# Tuning a nanobody against a FeoA-like domain

The target is a ferrous iron transporter FeoA-like domain-containing protein, or one domain of it: MKLEDMKCGDTATVVTVSGSGQLRKRVLDLGLTRGTEVKMIRIAPLGDPVEIELRGYRLTVRKTEASVIELENLVSASDRTESGEAAL

The starting nanobody is: QLQLVESGGGLVQPGGSLRLSCEASGFISNILLTGWYRQAPGKQRELVAFITRGGYIPYADSVKGRFTISRDNAKNTVYLQMNSLRPEDTAIYYCAAEEIRGDGVIKYWGKGTPVTVSS

Co-folded model of the target and the binder:
């Protein structure tokens, strides 16, 4: 699945960046490297751009960038009912 | 192997300024990110600011408008200009860098430079 498929509150881990050239370079330059944990914070009304959290800070990501970021271990906000996340 | 050396920390009064430096040395190749974290006593280490290879410069909300990160590529040095300092900025400030290896990174840490903001 890809970063563009995330809903607000979802978390996942970057597996790889598909594509090549400037788009791939731009994505890696944003710090979206393998093993980076990301959280979807906000999605603009038309799905572009999106705001994610990684490494303790937030970034805005364009839909074209989000479409080439492959994820694993997606955890939806609704699936975390056991963690006490509501108390945060 | 990449080594990071911080300098510029010290004691300063509230409202004052300091400029931290982080000089990178050793085999310097393919650095994705360089930036600053800080750790106050009894607290977790937190992000302050990064500068990426692509020029993206995220700041923690608590320091926006007061701190400015910059880079001098000729000197392999990253600076953190800290203005309008407050007692809550008291911490050990650590330089960190990430080197791209394949699709991933290797993270490097400096030893830290202490900053104390007190009357």
């Amino acid at each position: 699945m890809k970063l563009e498929d995330m809903k607000c509150g979802d978390t996942a881990t970057v597996v790889t960046v598909s594509g090549s050239g400037q788009l791939r370079k731009r994505v890696l330059d944003l710090g979206l490297t393998r093993g980076t944990e990301v959280k979807m914070i906000r999605i603009a009304p038309l799905g572009d751009p999106v705001e994610i959290e990684l490494r303790g800070y937030r970034l805005t990501v364009r839909k074209t960038e989000a479409s080439v970021i492959e994820l694993e271990n997606l955890v939806s906000a609704s699936d975390r009912t056991e963690s006490g996340e509501a108390a945060l | 192997q990449l080594q990071l050396v911080e300098s510029g920390g010290g004691l300063v009064q509230p409202g004052g300024s300091l400029r931290l430096s982080c000089e990178a040395s050793g085999f310097i190749s393919n650095i994705l990110l360089t930036g600053w974290y800080r750790q106050a006593p009894g607290k977790q280490r937190e992000l302050v600011a990064f500068i990426t290879r692509g020029g993206y410069i995220p700041y923690a909300d608590s320091v926006k408008g007061r701190f400015t990160i910059s880079r001098d590529n000729a000197k392999n040095t990253v600076y953190l200009q800290m203005n309008s300092l407050r007692p809550e900025d008291t911490a050990i400030y650590y330089c960190a860098a990430e080197e791209i290896r394949g699709d991933g990174v290797i993270k490097y840490w400096g030893k830290g430079t202490p900053v104390t903001v007190s009357s």

The site spans a target helix bearing R24, K25, L28, D29 and L30, loop residues including T33, R34 and R55, and strand residues including T16, Y57 and L59. All structures and binding outcomes here are predictions, with no affinity measurements behind them.

Each step mutates the incumbent, the best nanobody so far. Mutated residues always belong to the nanobody, and the partners they touch belong to the target. Numbering is sequential along each chain and follows no antibody scheme.

## Step 1: L32→R and R53→Y

L32 in CDR1 and R53 in CDR2 both rest against the target's D29. Mutating the pair is predicted to diminish binding, so the starting design stays. The variant has no reliable modelled placement. Losing the positive charge at 53 may contribute, but the two effects cannot be separated.

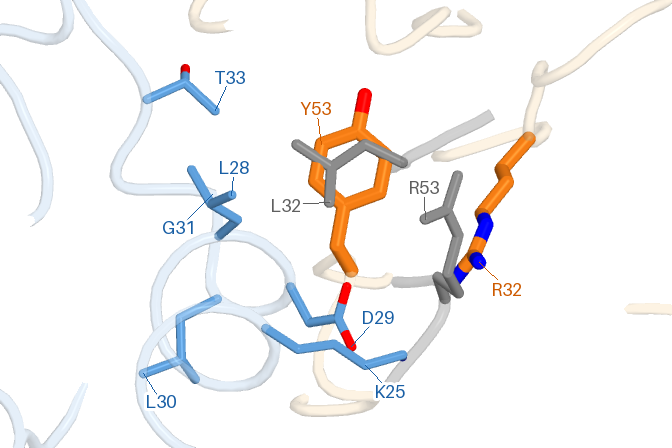
L32→R and R53→Y overlaid on the earlier pose near target K25, D29 and G31, with old side chains gray, new ones orange and target residues blue. Here and below, any dashes link polar atoms that lie close in one sampled model; the description keeps to bonds found in a majority of the models.

## Step 2: E98→S and G104→K

In CDR3, E98 forms a salt bridge with target R55, while G104 grazes T33 and R34. The variant scores below the incumbent. Its position is uncertain, but serine cannot keep the charge pair, and lysine may be repelled by R34.

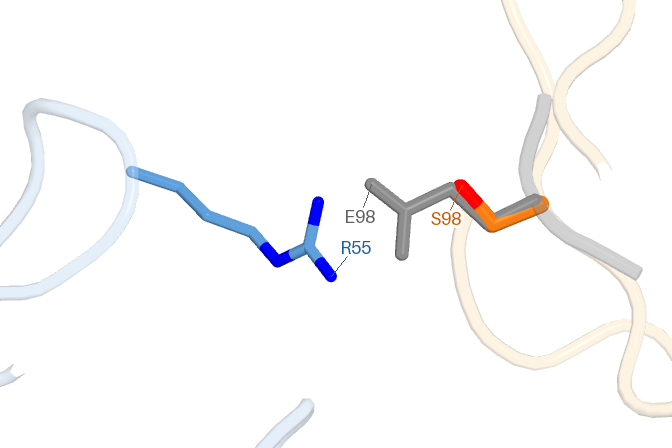
E98→S beside target R55.

## Step 3: R53→K

R53 lies against D29 on the target helix. With lysine here, predicted binding is improved, and this variant becomes the incumbent.

K53 keeps the contact and adds a salt bridge to D29, despite sitting near the target's positive K25. The shorter side chain probably places its charge better against the carboxylate, showing how geometry can matter even when charge is conserved.

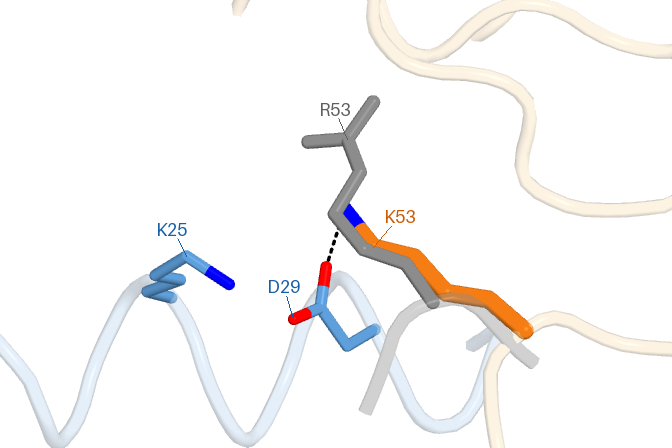
R53→K with target K25 and D29.

## Step 4: F50→V and G104→N

F50 in CDR2 leans on target Y57, and G104 sits lightly against T33 and R34. Predicted binding is sharply reduced. No dependable complex emerges; valine may be too short to replace the aromatic contact, and asparagine may fit poorly where glycine stood.

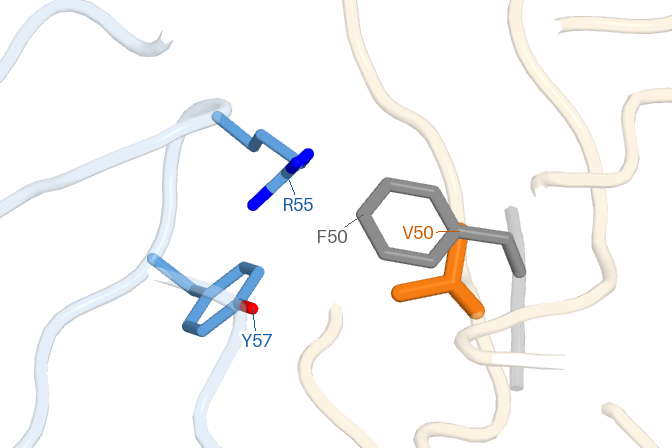
F50→V near target R55 and Y57.

## Step 5: K53→R and E98→W

K53 and E98 form salt bridges with target D29 and R55, respectively. The variant scores far below the incumbent and cannot be placed with confidence. Both bridges are plausibly lost, since arginine made none in the starting design and tryptophan has no charge.

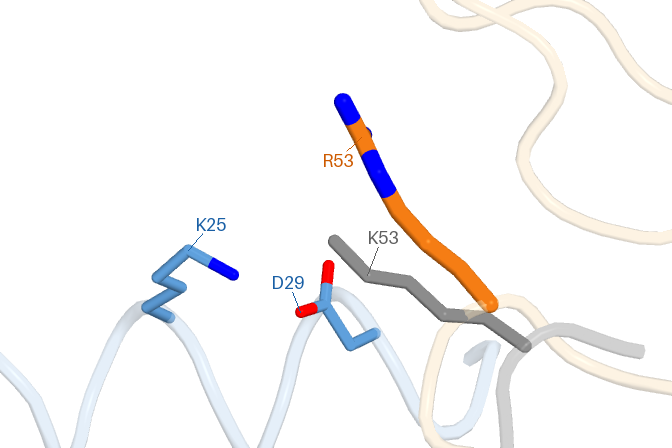
K53→R near target K25 and D29.

## Step 6: I28→T, L32→F and K53→R

I28 in CDR1 has no lasting target contact, L32 touches D29 and G31, and K53 pairs with D29. This combination is predicted to bind much more weakly. Its geometry is unresolved, though phenylalanine could crowd the end of the helix while arginine undoes the gain from step 3.

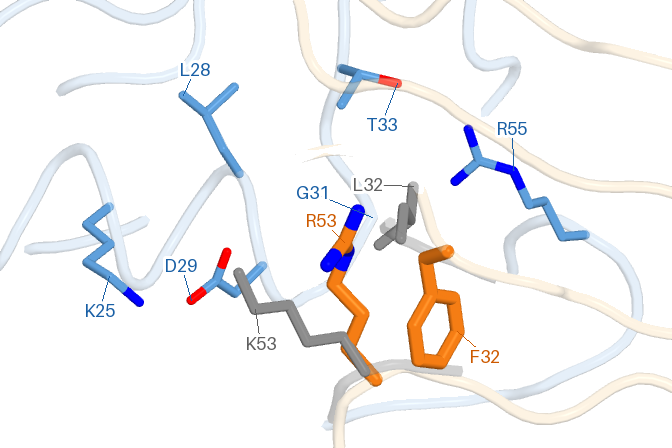
L32→F and K53→R overlaid on the earlier pose near target K25, D29 and G31.

## Step 7: G102→W and D103→Q

In CDR3, G102 brushes target R24 and L28. D103 forms a salt bridge with R24, a hydrogen bond with T16 and a backbone-to-backbone hydrogen bond with R34. The mutations are predicted to diminish binding greatly. No trustworthy structure results, so the added bulk and the lost charge both remain possible causes.

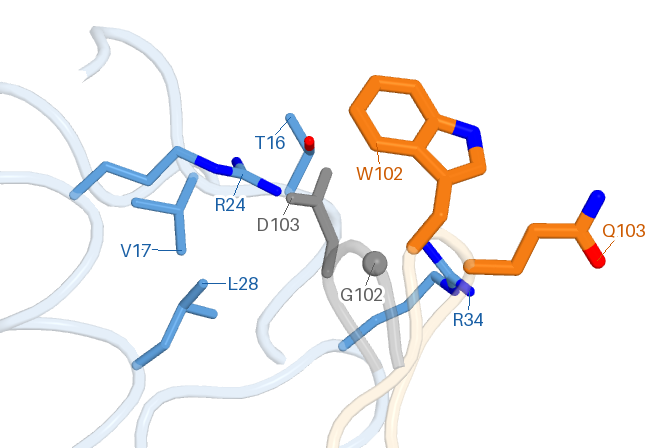
G102→W and D103→Q overlaid on the earlier pose near target T16, R24, L28 and R34.

## Step 8: N30→Q

N30 in CDR1 makes only glancing contact with target D29. Predicted binding is reduced, and the variant's placement becomes uncertain. So faint a contact does not explain why an extra methylene group should matter.

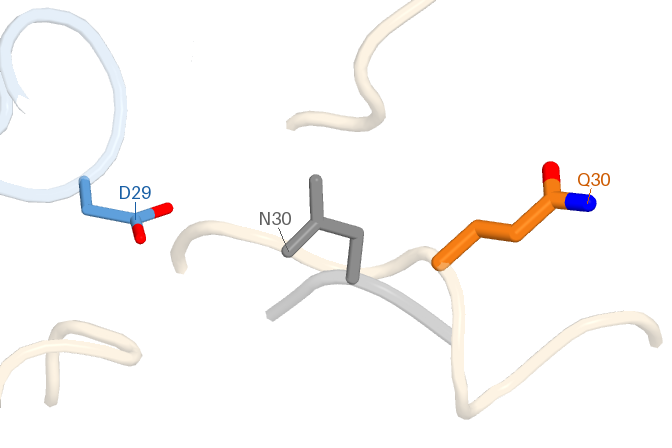
N30→Q beside target D29.

## Step 9: L33→P, I100→T and D103→S

L33 skims target R55, I100 rests on L28, and D103 engages T16, R24 and R34. Predicted binding is essentially unchanged, and the incumbent stays.

The nanobody shifts: P33 and T100 have no steady partners, and S103 only grazes R34, G35 and T36. Its L32 and F50 lose their packing, but its Y37 and T52 gain hydrogen bonds to the target backbone at R55 and D29, respectively, and its L47 meets G56. These gains may offset the losses, so a tie can conceal a different interface.

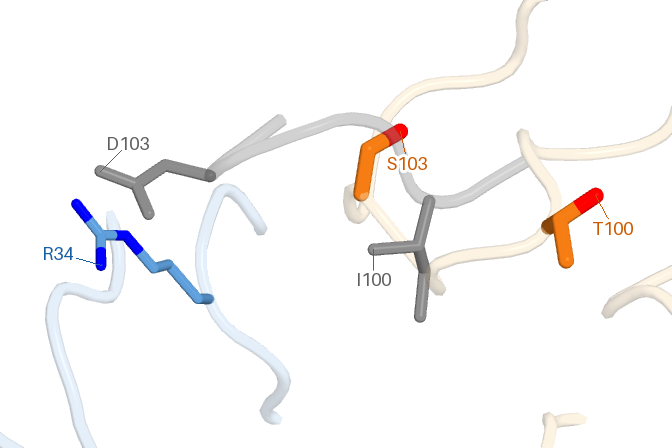
D103→S and I100→T with target R34, the old binder overlaid on the new pose.

## Step 10: Y56→Q, P58→F and V105→R

In CDR2, Y56 contacts target Y57 and L59, and P58 also meets Y57. V105 in CDR3 sits against T33. The variant scores far below the incumbent, with no settled binding mode. Lost aromatic packing, crowding at 58 or a positive charge near target R34 could each contribute.

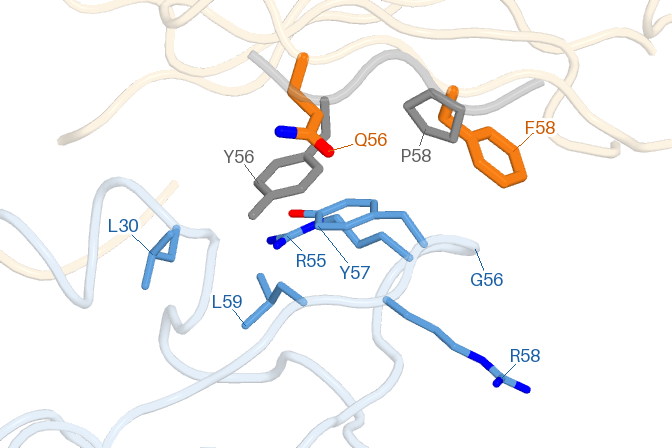
Y56→Q and P58→F overlaid on the earlier pose near target G56, Y57 and L59.

## Step 11: G104→Y

G104 only just reaches target T33 and R34. This single mutation is predicted to diminish binding severely. Although no reliable structure shows why, the loop may need glycine's small size or backbone freedom. A residue with little contact is not necessarily free to change.

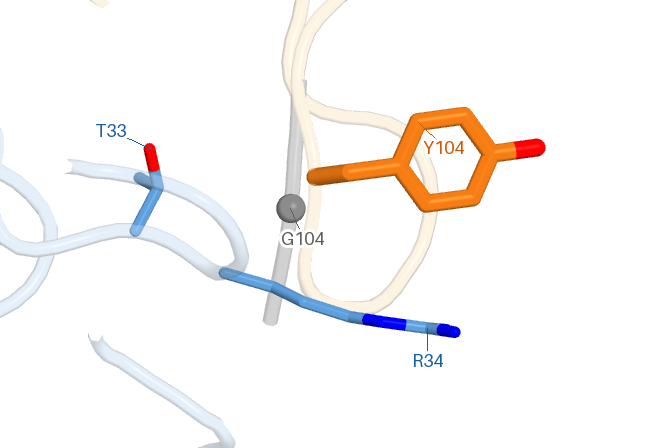
G104→Y beside target T33 and R34.

## Step 12: K53→R and G104→N

K53 bridges to target D29, and G104 borders T33 and R34. Predicted binding is greatly reduced, and the complex is poorly defined. The drop is larger than the gain from lysine in step 3, which suggests that asparagine at 104 carries its own cost.

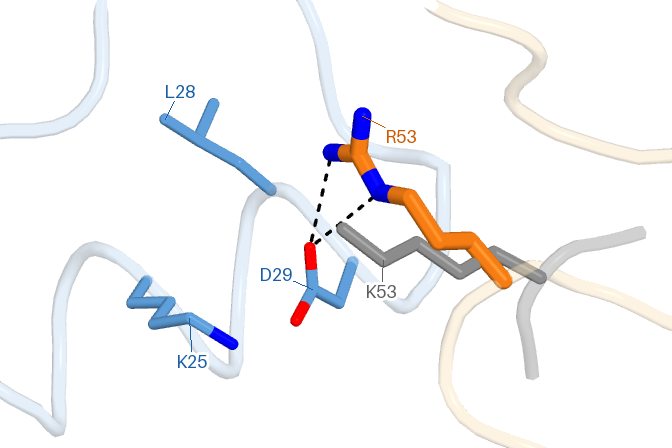
K53→R near target K25, L28 and D29.

## Step 13: L33→V, K53→L and D103→E

L33 lightly touches target R55, K53 pairs with D29, and D103 links to T16, R24 and R34. The variant is predicted to bind far more weakly. Its contacts cannot be assigned, but leucine cannot form a salt bridge, and the longer glutamate may overshoot aspartate's partners.

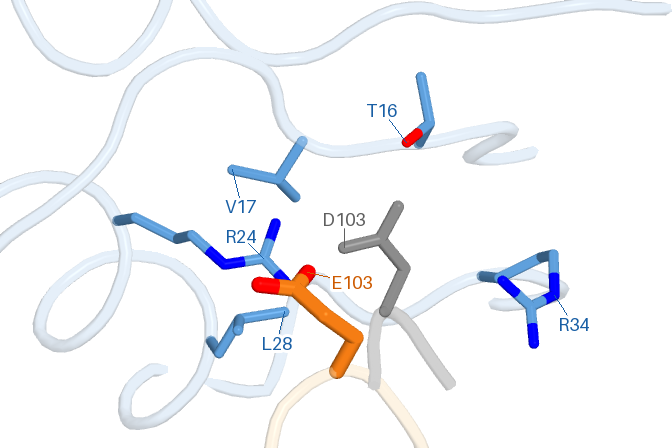
D103→E overlaid on the earlier pose near target T16, R24 and R34.

## Step 14: G54→L and E98→Y

G54 in CDR2 scarcely reaches target D29, and E98 pairs with R55. Together the mutations are predicted to boost binding greatly, and both pass into the new incumbent.

L54 nestles against target D29 and L30. Y98 merely brushes R55, and the nanobody's L32 loses its contact with D29. Added hydrophobic packing at 54 probably outweighs the lost salt bridge, although neither mutation is tested alone.

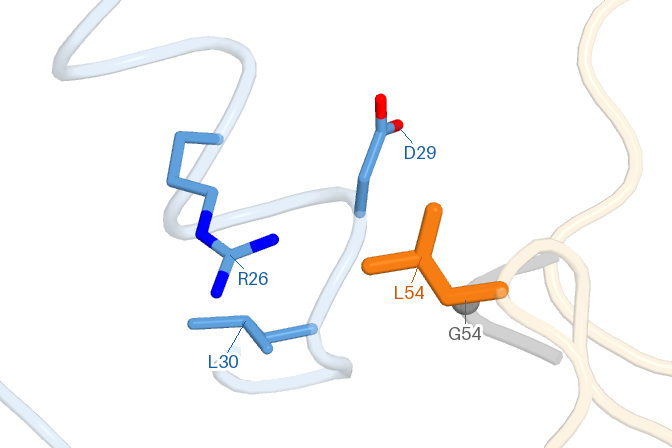
G54→L with target R26, D29 and L30.

## Step 15: N30→S, P58→N and Y98→E

N30 grazes target D29, P58 lies against G56 and Y57, and Y98 skims R55. The variant scores above the incumbent and replaces it.

N58 hydrogen-bonds to the backbone of R55 while still touching G56, and E98 recovers its salt bridge. S30 has no steady partner, but the nanobody's L32 regains D29. The polar contacts around R55 likely help, though the credit cannot be divided.

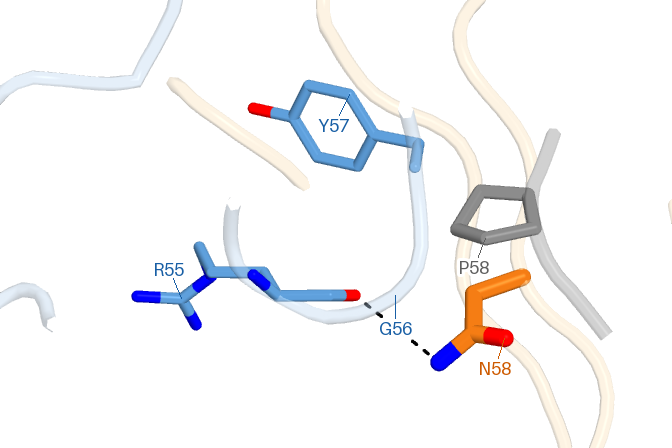
P58→N with target R55, G56 and Y57.

## Step 16: K53→R, L54→F and D103→Y

K53 pairs with target D29, and L54 covers D29 and L30. D103 engages T16, R24, R34 and now the backbone of V17. Predicted binding is steeply reduced, with no credible placement. The aromatic rings may be too bulky, and the salt bridges at 53 and 103 are probably forfeited.

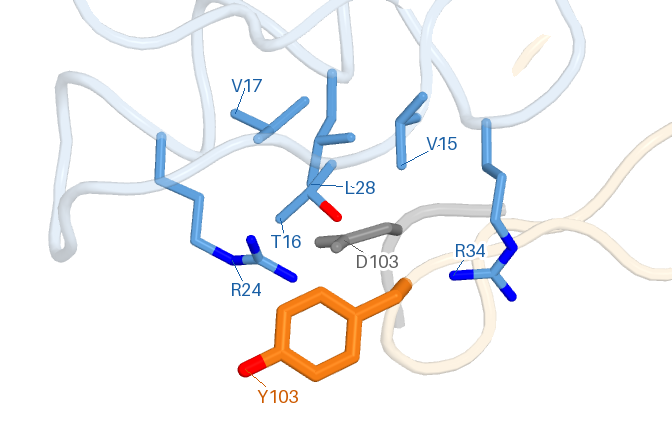
D103→Y overlaid on the earlier pose near target T16, V17, R24 and R34.

## Step 17: L32→M, Y56→W and E98→I

L32 contacts target D29 and G31, Y56 lies on Y57 and L59, and E98 bridges to R55. The variant scores far below the incumbent, and its arrangement is uncertain. Step 14 tolerates losing the charge at 98, so poor fit of one or more new side chains may add to the cost.

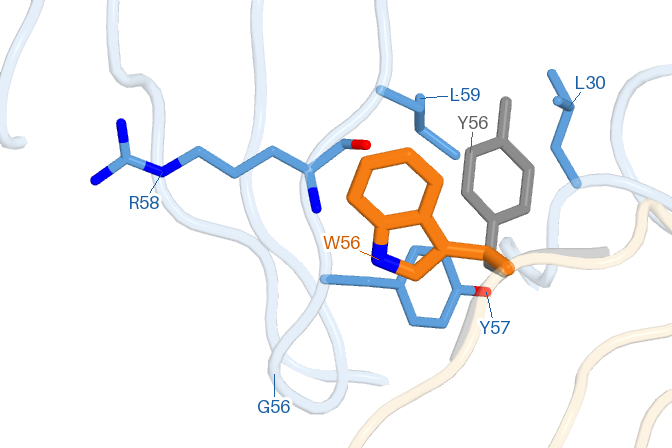
Y56→W overlaid on the earlier pose near target L30, Y57 and L59.

## Step 18: I28→T

I28 makes no persistent contact with the target. Predicted binding is about unchanged, and the incumbent keeps isoleucine. Threonine finds no partner either, which suggests that the loss in step 6 comes from the other mutations.

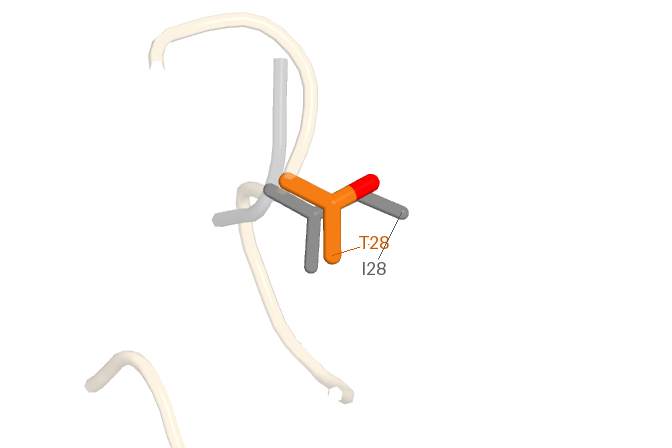
I28→T, with no target residue close enough to draw.

## Step 19: T52→M, L54→I and G104→M

T52 touches target Y57, L54 meets D29 and L30, and G104 brushes T33 and R34. The variant is predicted to bind much more weakly.

M52 and I54 keep the same partners, and M104 presses against R34. However, the nanobody loses hydrogen bonds from its G102 backbone to R24 and from its D103 to the V17 backbone. A side chain at 104 may distort the loop, consistent with step 11, though the other mutations could contribute.

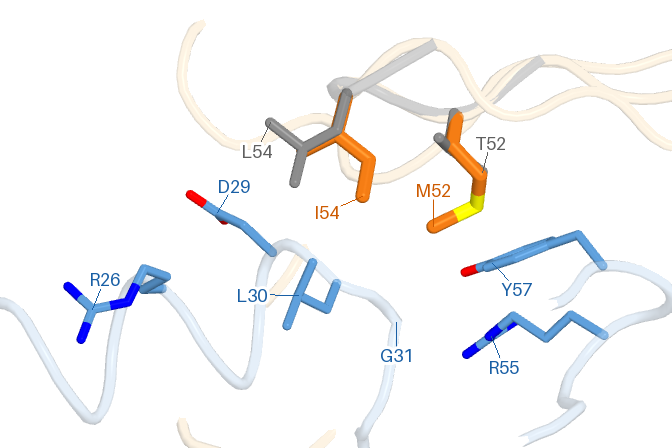
L54→I and T52→M near target D29, L30 and Y57.

## The resulting design

The best design overall comes from step 15 and scores far above the start, with a confidently modelled interface. It carries N30→S, R53→K, G54→L and P58→N.

Its sequence is: QLQLVESGGGLVQPGGSLRLSCEASGFISSILLTGWYRQAPGKQRELVAFITKLGYINYADSVKGRFTISRDNAKNTVYLQMNSLRPEDTAIYYCAAEEIRGDGVIKYWGKGTPVTVSS

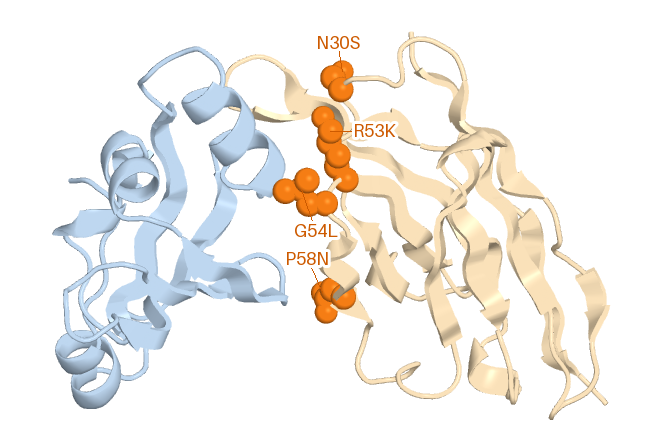
The whole final complex, with the target pale blue, the binder pale orange and side chains that differ from the start as orange spheres.

## What this target wants from a binder

Against the target helix, the predictions favor lysine at 53 to pair with D29 and leucine at 54 to cover D29 and L30, supported by the nanobody's aliphatic L32 and I100. Around target Y57, they favor keeping the aromatic F50 and Y56. Target R55 suits polar partners, with glutamate at 98 for its charge and asparagine at 58 for its backbone.

In CDR3, the favored arrangement has aspartate at 103 engaging target V17, R24 and R34, flanked by glycines, with valine at 105 against T33. Serine at 103 is tolerated in a combination that shifts the pose.

The predictions argue against replacing G104, returning to arginine at 53 or placing glutamine at 30. Larger residues at 102 and 103 also look unfavorable, though that advice, like most of these preferences, rests on mutations made in combination.